Client: The target is the plasmid stabilization system protein from Candidatus Jettenia: MAWTIAFKKDVFKFLDKQDAKVQERIKESLRTLLACLNKGTMPQSEIDIKRLKGKRKGFMRMRIGKIRLLFKIETSLQKVTIYAINGFVAQSRINI

The starting nanobody, numbered sequentially, is: EVQLLESGGGLVQPGGSLRLSCAASGRTSSIFDMGWFRQAPGKGREFVATISKTGGNTYYGDSVKGRFTISRDNSKNTAYLQMNSLRAEDTAVYYCAAQGLKGITPYDPNAYDYWGQGTQVTVSS

Modelled complex:
């Protein structure tokens, strides 16, 4: 069984504009997430993941250094969808 | 627009070594991870190795771990596969492949957008 990742269009546009090291860190973190999901586990010790509450209930956030990924896991579809990417460099109030 | 060209294949004795090269041309800015798959007669494509764009991360198939080493030289847009301690079961057509930005899974051929035509490696006495 194999999990898949999809990106919302705006997320891909943002990612395309980042430098190669940032792009690579994001790709590697997503690879770690998929490897754990394929094993039926959550990568709590390998990557910083948090379930969101309130208005964003049902979403999860992954932190990669200063970068935060907003995503949703759809177990019935075995699909992870990346909804947003935000950076914290000097502008900590940029919303997802 | 992206072309991948393999070279360095050939005939080698068991225990020998070969080095494959994969030169990328065209819109090389679209290339991220570069890697190798192989296909023996009558078998499906098998993952061999992949290296990230910056060279910081490498991945190997279990059958080649410890014997093969992947590297890349971004100034030449070229990836290399050093194959040591070759065995008869390494005989295959070796395909260079590359991922675009959206490619995530290193082991899945479907995560690779660009493919070379293949180079034959034959390990035989």
């Amino acid at each position: 069984m194999a999990w898949t990742i999809a990106f919302k269009k705006d997320v891909f546009k943002f990612l395309d504009k980042q430098d190669a090291k940032v792009q690579e860190r994001i790709k590697e973190s997503l690879r770690t997430l998929l490897a754990c999901l394929n094993k039926g586990t959550m990568p709590q010790s390998e990557i910083d993941i948090k379930r969101l509450k309130g208005k964003r209930k049902g979403f999860m956030r992954m932190r990669i250094g200063k970068i935060r990924l907003l995503f949703k896991i759809e177990t019935s579809l075995q699909k992870v969808t990346i909804y947003a990417i935000n950076g914290f460099v000097a502008q900590s109030r940029i919303n997802i | 627009e992206v072309q991948l060209l393999e070279s360095g294949g050939g005939l080698v004795q068991p225990g020998g070594s070969l080095r494959l090269s994969c030169a990328a041309s065209g819109r090389t800015s679209s290339i991220f991870d570069m890697g190798w798959f192989r296909q023996a007669p009558g078998k499906g494509r098998e993952f061999v190795a992949t290296i990230s764009k910056t060279g910081g991360n490498t991945y190997y198939g279990d059958s080649v771990k410890g014997r093969f080493t992947i590297s890349r030289d971004n100034s030449k847009n070229t990836a290399y596969l050093q194959m040591n301690s070759l065995r008869a079961e390494d005989t295959a057509v070796y395909y260079c492949a590359a991922q675009g930005l959206k490619g995530i899974t290193p082991y899945d051929p479907n995560a690779y957008d660009y493919w070379g035509q293949g180079t034959q490696v034959t390990v035989s006495s």

Consultant: Every structure and effect on binding here comes from computation rather than experiment.

Client: How does K102R/G103S, in the binder's CDR3, change affinity for the target?

Consultant: It probably raises it, so this mutant becomes the working design. Arginine lies against target F12 as lysine did, and serine keeps glycine's backbone hydrogen bond to target K27. Binder N57 gains a hydrogen bond to target E24. Serine might steady the loop, but neither mutation can take the credit alone.

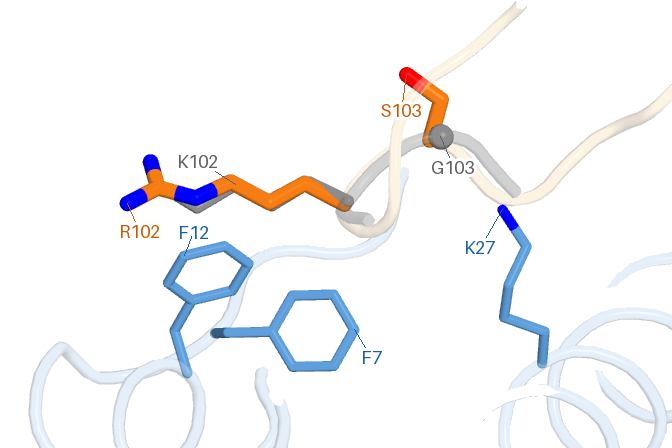
K102R/G103S near target F7, F12 and K27, with old side chains gray, new ones orange and target residues blue. In every panel, a dashed line is a polar contact in that particular model; the text counts only contacts that most of the models share.

Client: After Y59W/L101R/I104L, does binding go down?

Consultant: Yes, it is predicted to fall sharply, with no reliable binding pose. In the working design, Y59 in CDR2 hydrogen-bonds to target E28 and R31, while L101 and I104 in CDR3 cover hydrophobic target residues including F12, L15, I5 and L30. Losing the hydroxyl or pushing a charge into that greasy surface could each be costly.

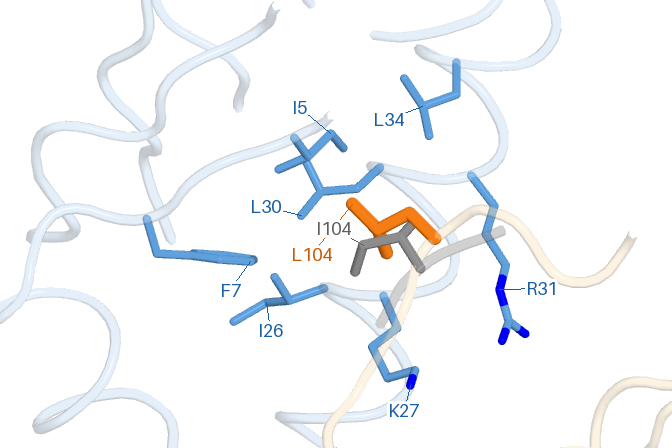
I104L overlaid on the earlier pose, near target I5, L30, R31 and L34.

Client: Evaluate Y59V/I104V against the working design.

Consultant: It probably underperforms. V59 loses tyrosine's hydrogen bonds and only grazes target R31. V104 still meets target I5 and L30, but no longer K27, R31 or L34. Binder S52 also lets go of target E24. New hydrogen bonds from binder T54 and Y107 apparently cannot make up for the shorter side chains.

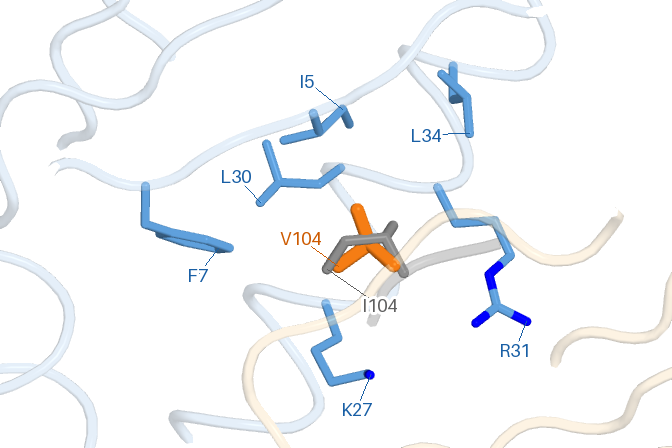
I104V among target I5, K27, L30, R31 and L34.

Client: Is binding stronger or weaker with N57F/T105D/A111E?

Consultant: Stronger, by prediction, and this is the new working design. In CDR2, F57 trades asparagine's hydrogen bond to target E24 for packing against both E24 and E28, whose carbon stems can support a ring. In CDR3, D105 reaches target L34, where threonine had no lasting contact. Position 111 stays off the target. The gain belongs to the set.

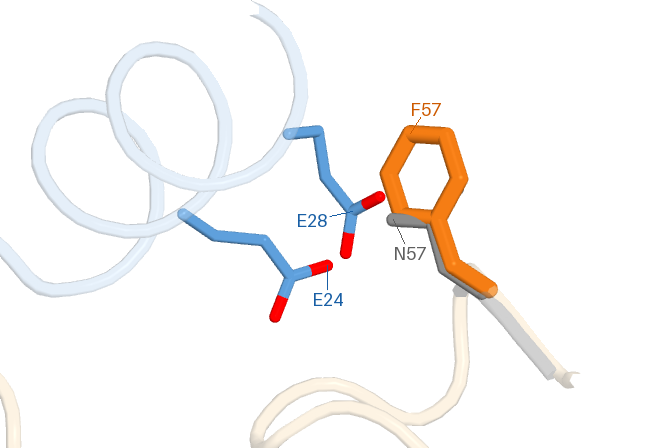
N57F beside target E24 and E28.

Client: What does D33N/G56T/R102E do to affinity?

Consultant: It probably lowers it greatly, and no dependable pose emerges. D33 in CDR1 forms salt bridges with target K27 and R31, which neutral asparagine cannot do. Binder G56 only brushes target E24, and R102E reverses the charge beside target F12. The lost salt bridges are a plausible cause, though not an isolated one.

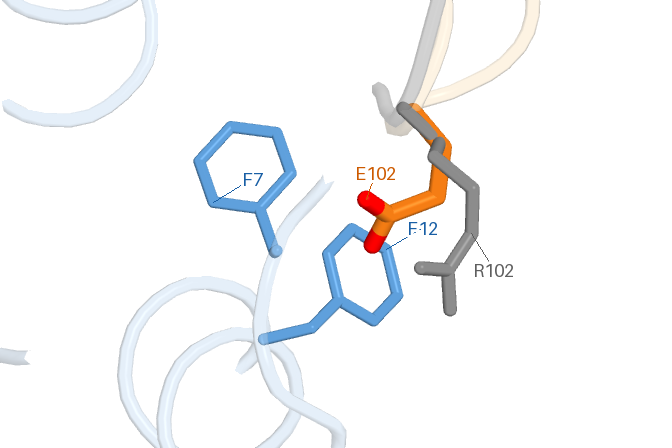
R102E overlaid on the earlier pose, near target F7 and F12.

Client: Does F57R/L101N/R102H reduce binding?

Consultant: Yes, heavily in the prediction, which cannot place the binder with confidence. The mutant gives up the ring over target E24 and E28 and alters the contact with target F12. It also puts a small polar amide where leucine covers target F12 and L15, likely a poor match for those oily side chains.

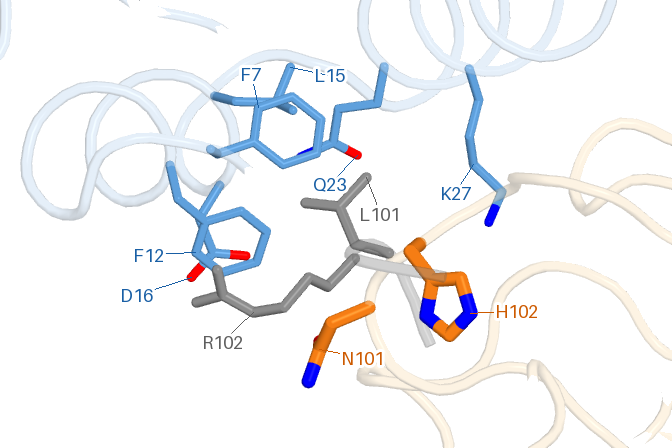
L101N/R102H overlaid on the earlier pose, near target F12, L15, D16 and Q23.

Client: How does K53M compare with the working design?

Consultant: It probably does worse. This CDR2 position keeps its backbone hydrogen bond to target E24, and methionine adds contact with target A20, so the contacts don't explain the drop. Losing a positive charge near an acidic stretch is only a possibility.

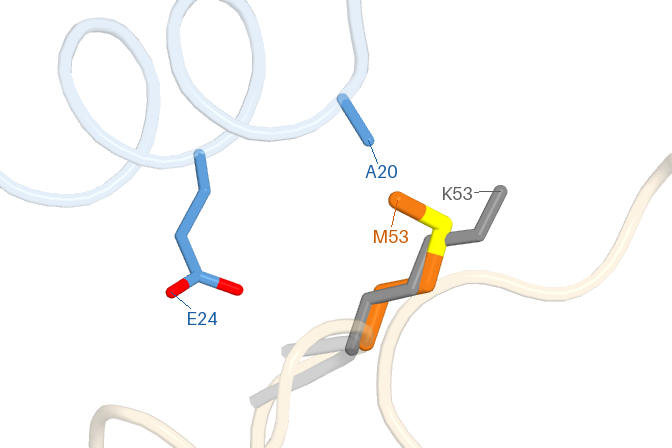
K53M beside target A20 and E24.

Client: Stronger or weaker with F57H?

Consultant: Neither; predicted binding is about equal, and F57 stays. Histidine rests on target E24 and E28 just as phenylalanine does. That suggests a flat ring matters more here than strong hydrophobicity.

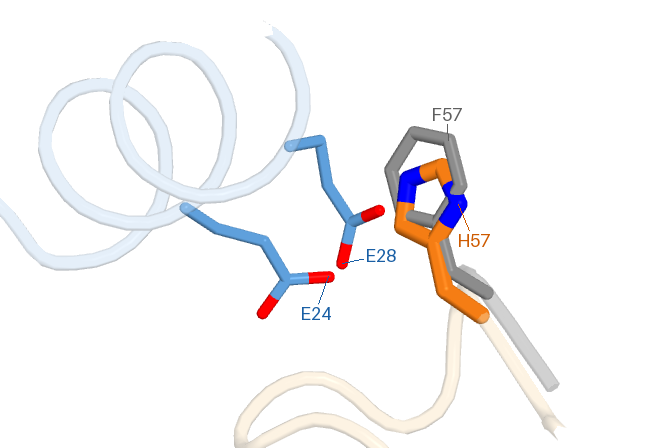
F57H beside target E24 and E28.

Client: How does affinity respond to S52N/Y59W?

Consultant: It probably drops steeply, with no trustworthy pose. In the working design, these CDR2 residues hydrogen-bond through their hydroxyls, S52 to target E24 and Y59 to target E28. Both replacements are larger and lack a hydroxyl, so either could disturb the fit against that helix.

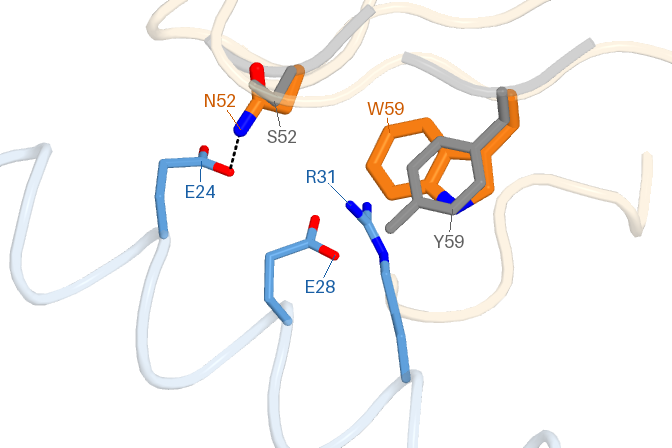
S52N/Y59W near target E24, E28 and R31.

Client: Does binding fall after S52R/L101Q/R102I?

Consultant: Yes, a large fall is predicted, and the pose is uncertain. Arginine might seem suited to target E24, but it may not fit where the small serine sits. Glutamine makes position 101 polar against target F12 and L15, and isoleucine replaces the arginine on F12. Their effects can't be separated.

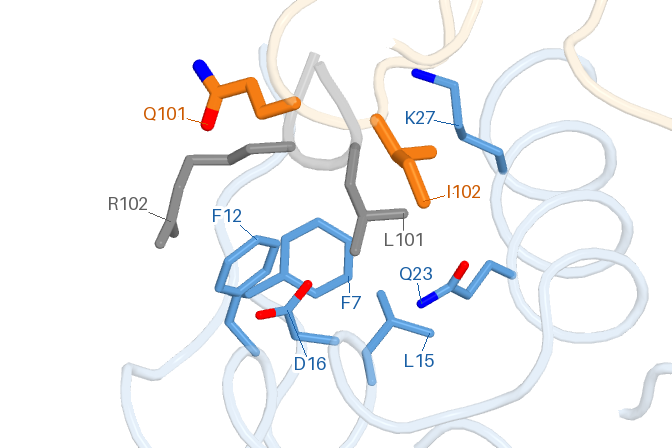
L101Q/R102I overlaid on the earlier pose, near target F12, L15, D16 and Q23.

Client: Evaluate I104V on its own.

Consultant: It probably falls short of the working design. Valine keeps contact with target I5, L30 and R31, along with the backbone hydrogen bond to R31, but loses target K27. It is just one carbon smaller than isoleucine, which suggests this site rewards being filled completely.

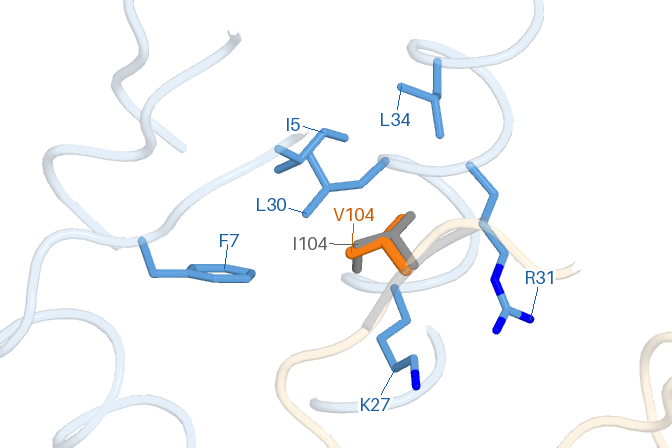
I104V among target I5, K27, L30 and R31.

Client: Which word fits I31S, stronger or weaker?

Consultant: Stronger, as modelled, and it becomes the working design. Neither residue at this CDR1 position touches the target consistently, so the effect looks indirect. Binder K53 gains packing on target A20 and a hydrogen bond to target Q23, while binder F32 leaves Q23. The smaller side chain may let neighbouring loops settle differently.

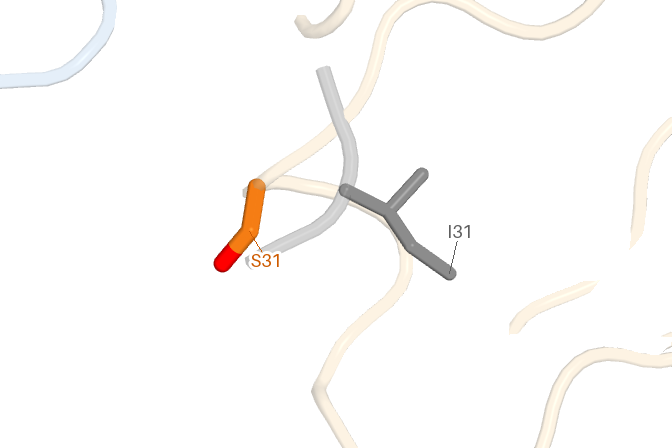
I31S with the old binder overlaid on the new pose and no target residue close enough to draw.

Client: How does Q99E/I104W change affinity?

Consultant: It probably lowers it greatly, leaving no convincing pose. Q99 in CDR3 hydrogen-bonds to target K27 and R31. Glutamate looks complementary, but binder D33 already pairs with both, and target E28 is close. Tryptophan may also be too bulky for isoleucine's place among target I5, F7 and L30. Either could be responsible.

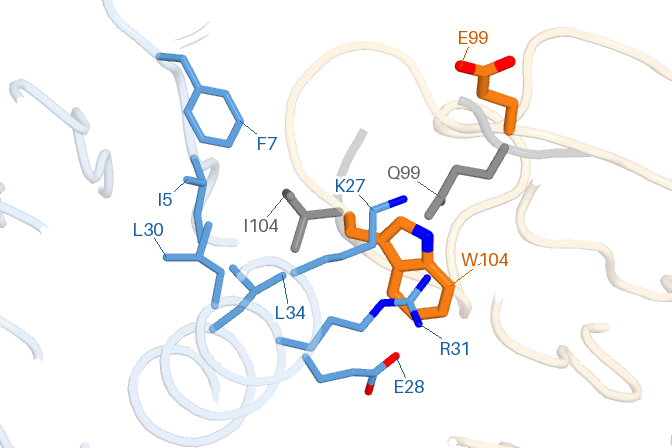
Q99E/I104W overlaid on the earlier pose, near target I5, F7, K27, L30 and R31.

Client: With S31 now in the binder, does K53M reduce binding?

Consultant: No, predicted binding stays about level, and K53 is retained. Methionine gives up lysine's contacts with target A20 and Q23, but packs against target E24 and keeps the backbone bond to it. This mutation was unfavorable before, so its cost seems to depend on the surrounding loops.

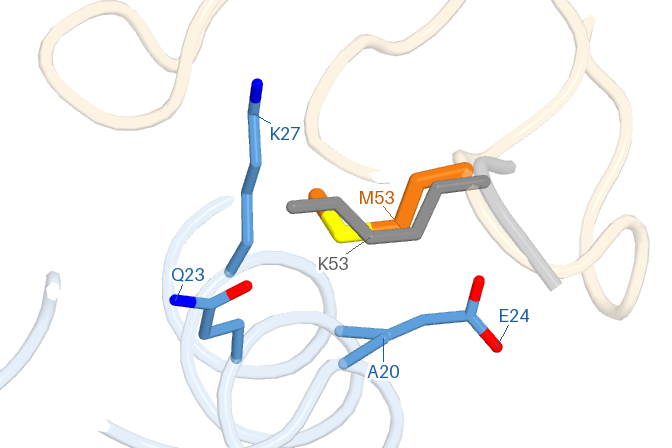
K53M near target A20, Q23, E24 and K27.

Client: How does F57N/Y59I measure up to the working design?

Consultant: It probably underperforms. N57 hydrogen-bonds to target E24 and touches E28, but no longer packs across both. I59 loses tyrosine's hydrogen bond to target E28 and scarcely reaches R31. Binder K53 also loses its backbone bond to E24. Removing both rings seems to loosen CDR2's hold on the helix.

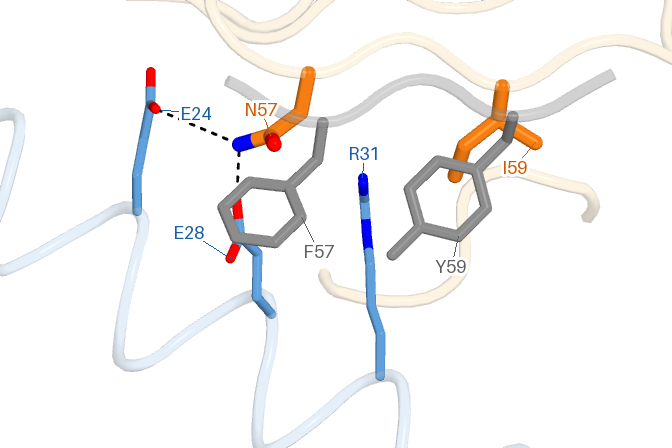
F57N/Y59I near target E24, E28 and R31.

Client: Is T54N/R102L stronger or weaker?

Consultant: Much weaker, by prediction. In CDR2, asparagine loses threonine's side-chain hydrogen bond to target E24 and its packing on A20 and K21, though it bonds to the A20 backbone. L102 touches target F7 as well as F12. Meanwhile binder K53 loses its backbone bond to E24, and L101 leaves target D16. The weakened hold on E24 may matter, but so may the lost arginine.

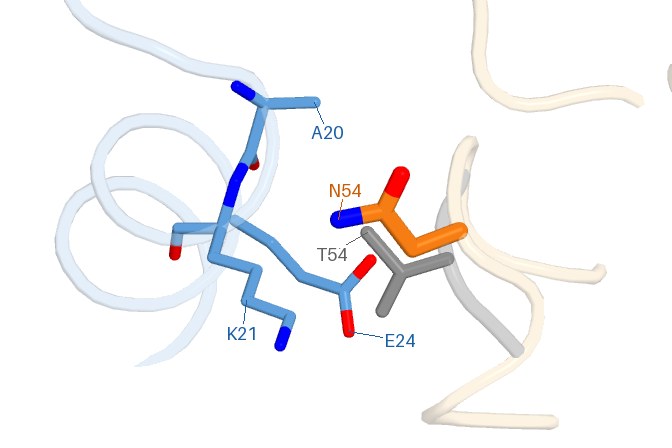
T54N beside target A20, K21 and E24.

Client: What happens to affinity with F57E/R102F?

Consultant: It probably plunges, and no reliable pose is found. Glutamate puts a negative charge where the ring rests on target E24 and E28, so repulsion is likely. Phenylalanine could in principle stack on target F12 in arginine's place, but this pair can't show how it fares alone.

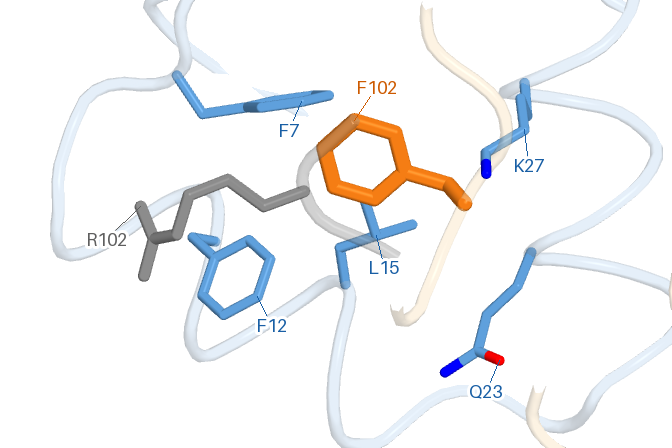
R102F overlaid on the earlier pose, near target F7, F12 and L15.

Client: Does I104L alone lower binding?

Consultant: Yes, it is expected to. Leucine keeps target I5, K27 and L30 and the backbone bond to R31. It gains target L34 but stops packing on F7 and R31, and binder D105 loses L34. Since leucine and isoleucine are the same size, the branching pattern seems to matter too.

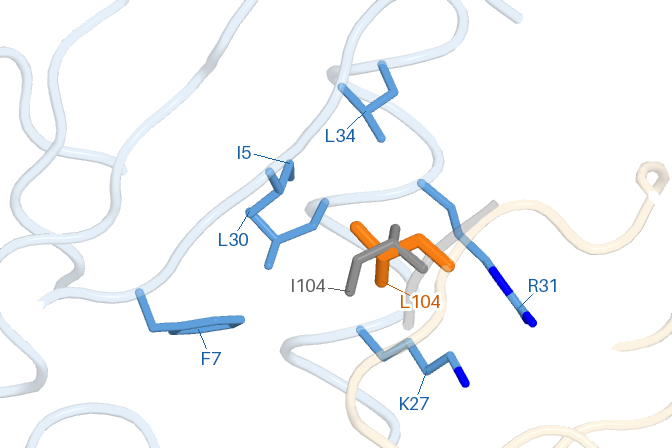
I104L among target I5, F7, L30, R31 and L34.

Client: Evaluate F57N/R102K against the working design.

Consultant: It probably does worse. Both positions return to their starting residues. K102 still lies on target F12, while N57 swaps packing on target E24 for a hydrogen bond, and binder K53 loses its backbone bond there. That fits a preference for a ring at 57, though lysine may contribute.

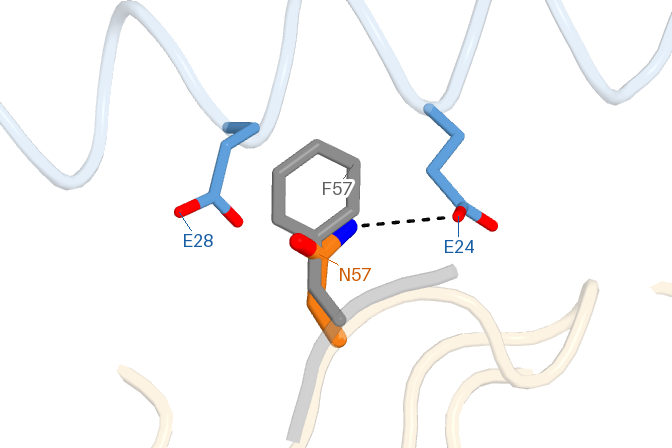
F57N beside target E24 and E28.

Client: Which design is best overall?

Consultant: The one carrying I31S/N57F/K102R/G103S/T105D/A111E. It has a confidently modelled interface and is predicted to bind far better than the starting nanobody: EVQLLESGGGLVQPGGSLRLSCAASGRTSSSFDMGWFRQAPGKGREFVATISKTGGFTYYGDSVKGRFTISRDNSKNTAYLQMNSLRAEDTAVYYCAAQGLRSIDPYDPNEYDYWGQGTQVTVSS

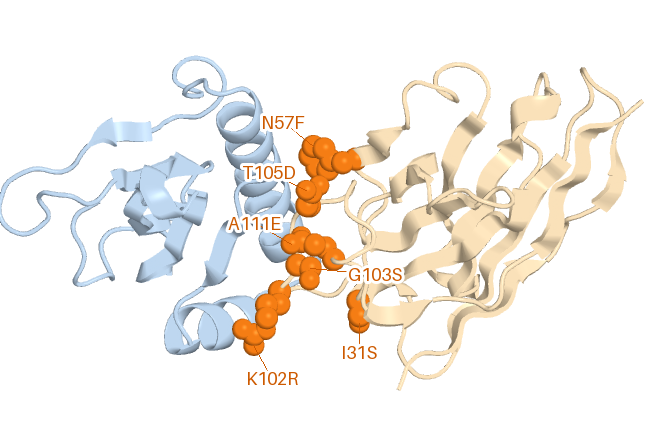
The final complex, with the target pale blue, the binder pale orange and side chains that differ from the start as orange spheres.

Client: What does this target want from a binder?

Consultant: The predictions favor hydrophobic CDR3 side chains on its nonpolar surface: leucine at 101 against target F12 and L15, and isoleucine at 104 against target I5, F7 and L30. The evidence at 104 is clearest, since valine and leucine each do worse alone. Arginine at 102, on target F12, belongs to the favored set.

They also favor matching the charged helix. Binder D33 and Q99 engage target K27 and R31, the small hydroxyls of S52 and T54 meet target E24, and Y59 bonds to target E28. Position 57 suits a ring, phenylalanine or histidine, and serine at 31 appears to help indirectly.

They disfavor polar or charged residues at 101, charges at 57, larger residues at 52 and 54, tryptophan at 104, and losing D33 or Y59. Those warnings all come from combined mutations, so each is less certain individually.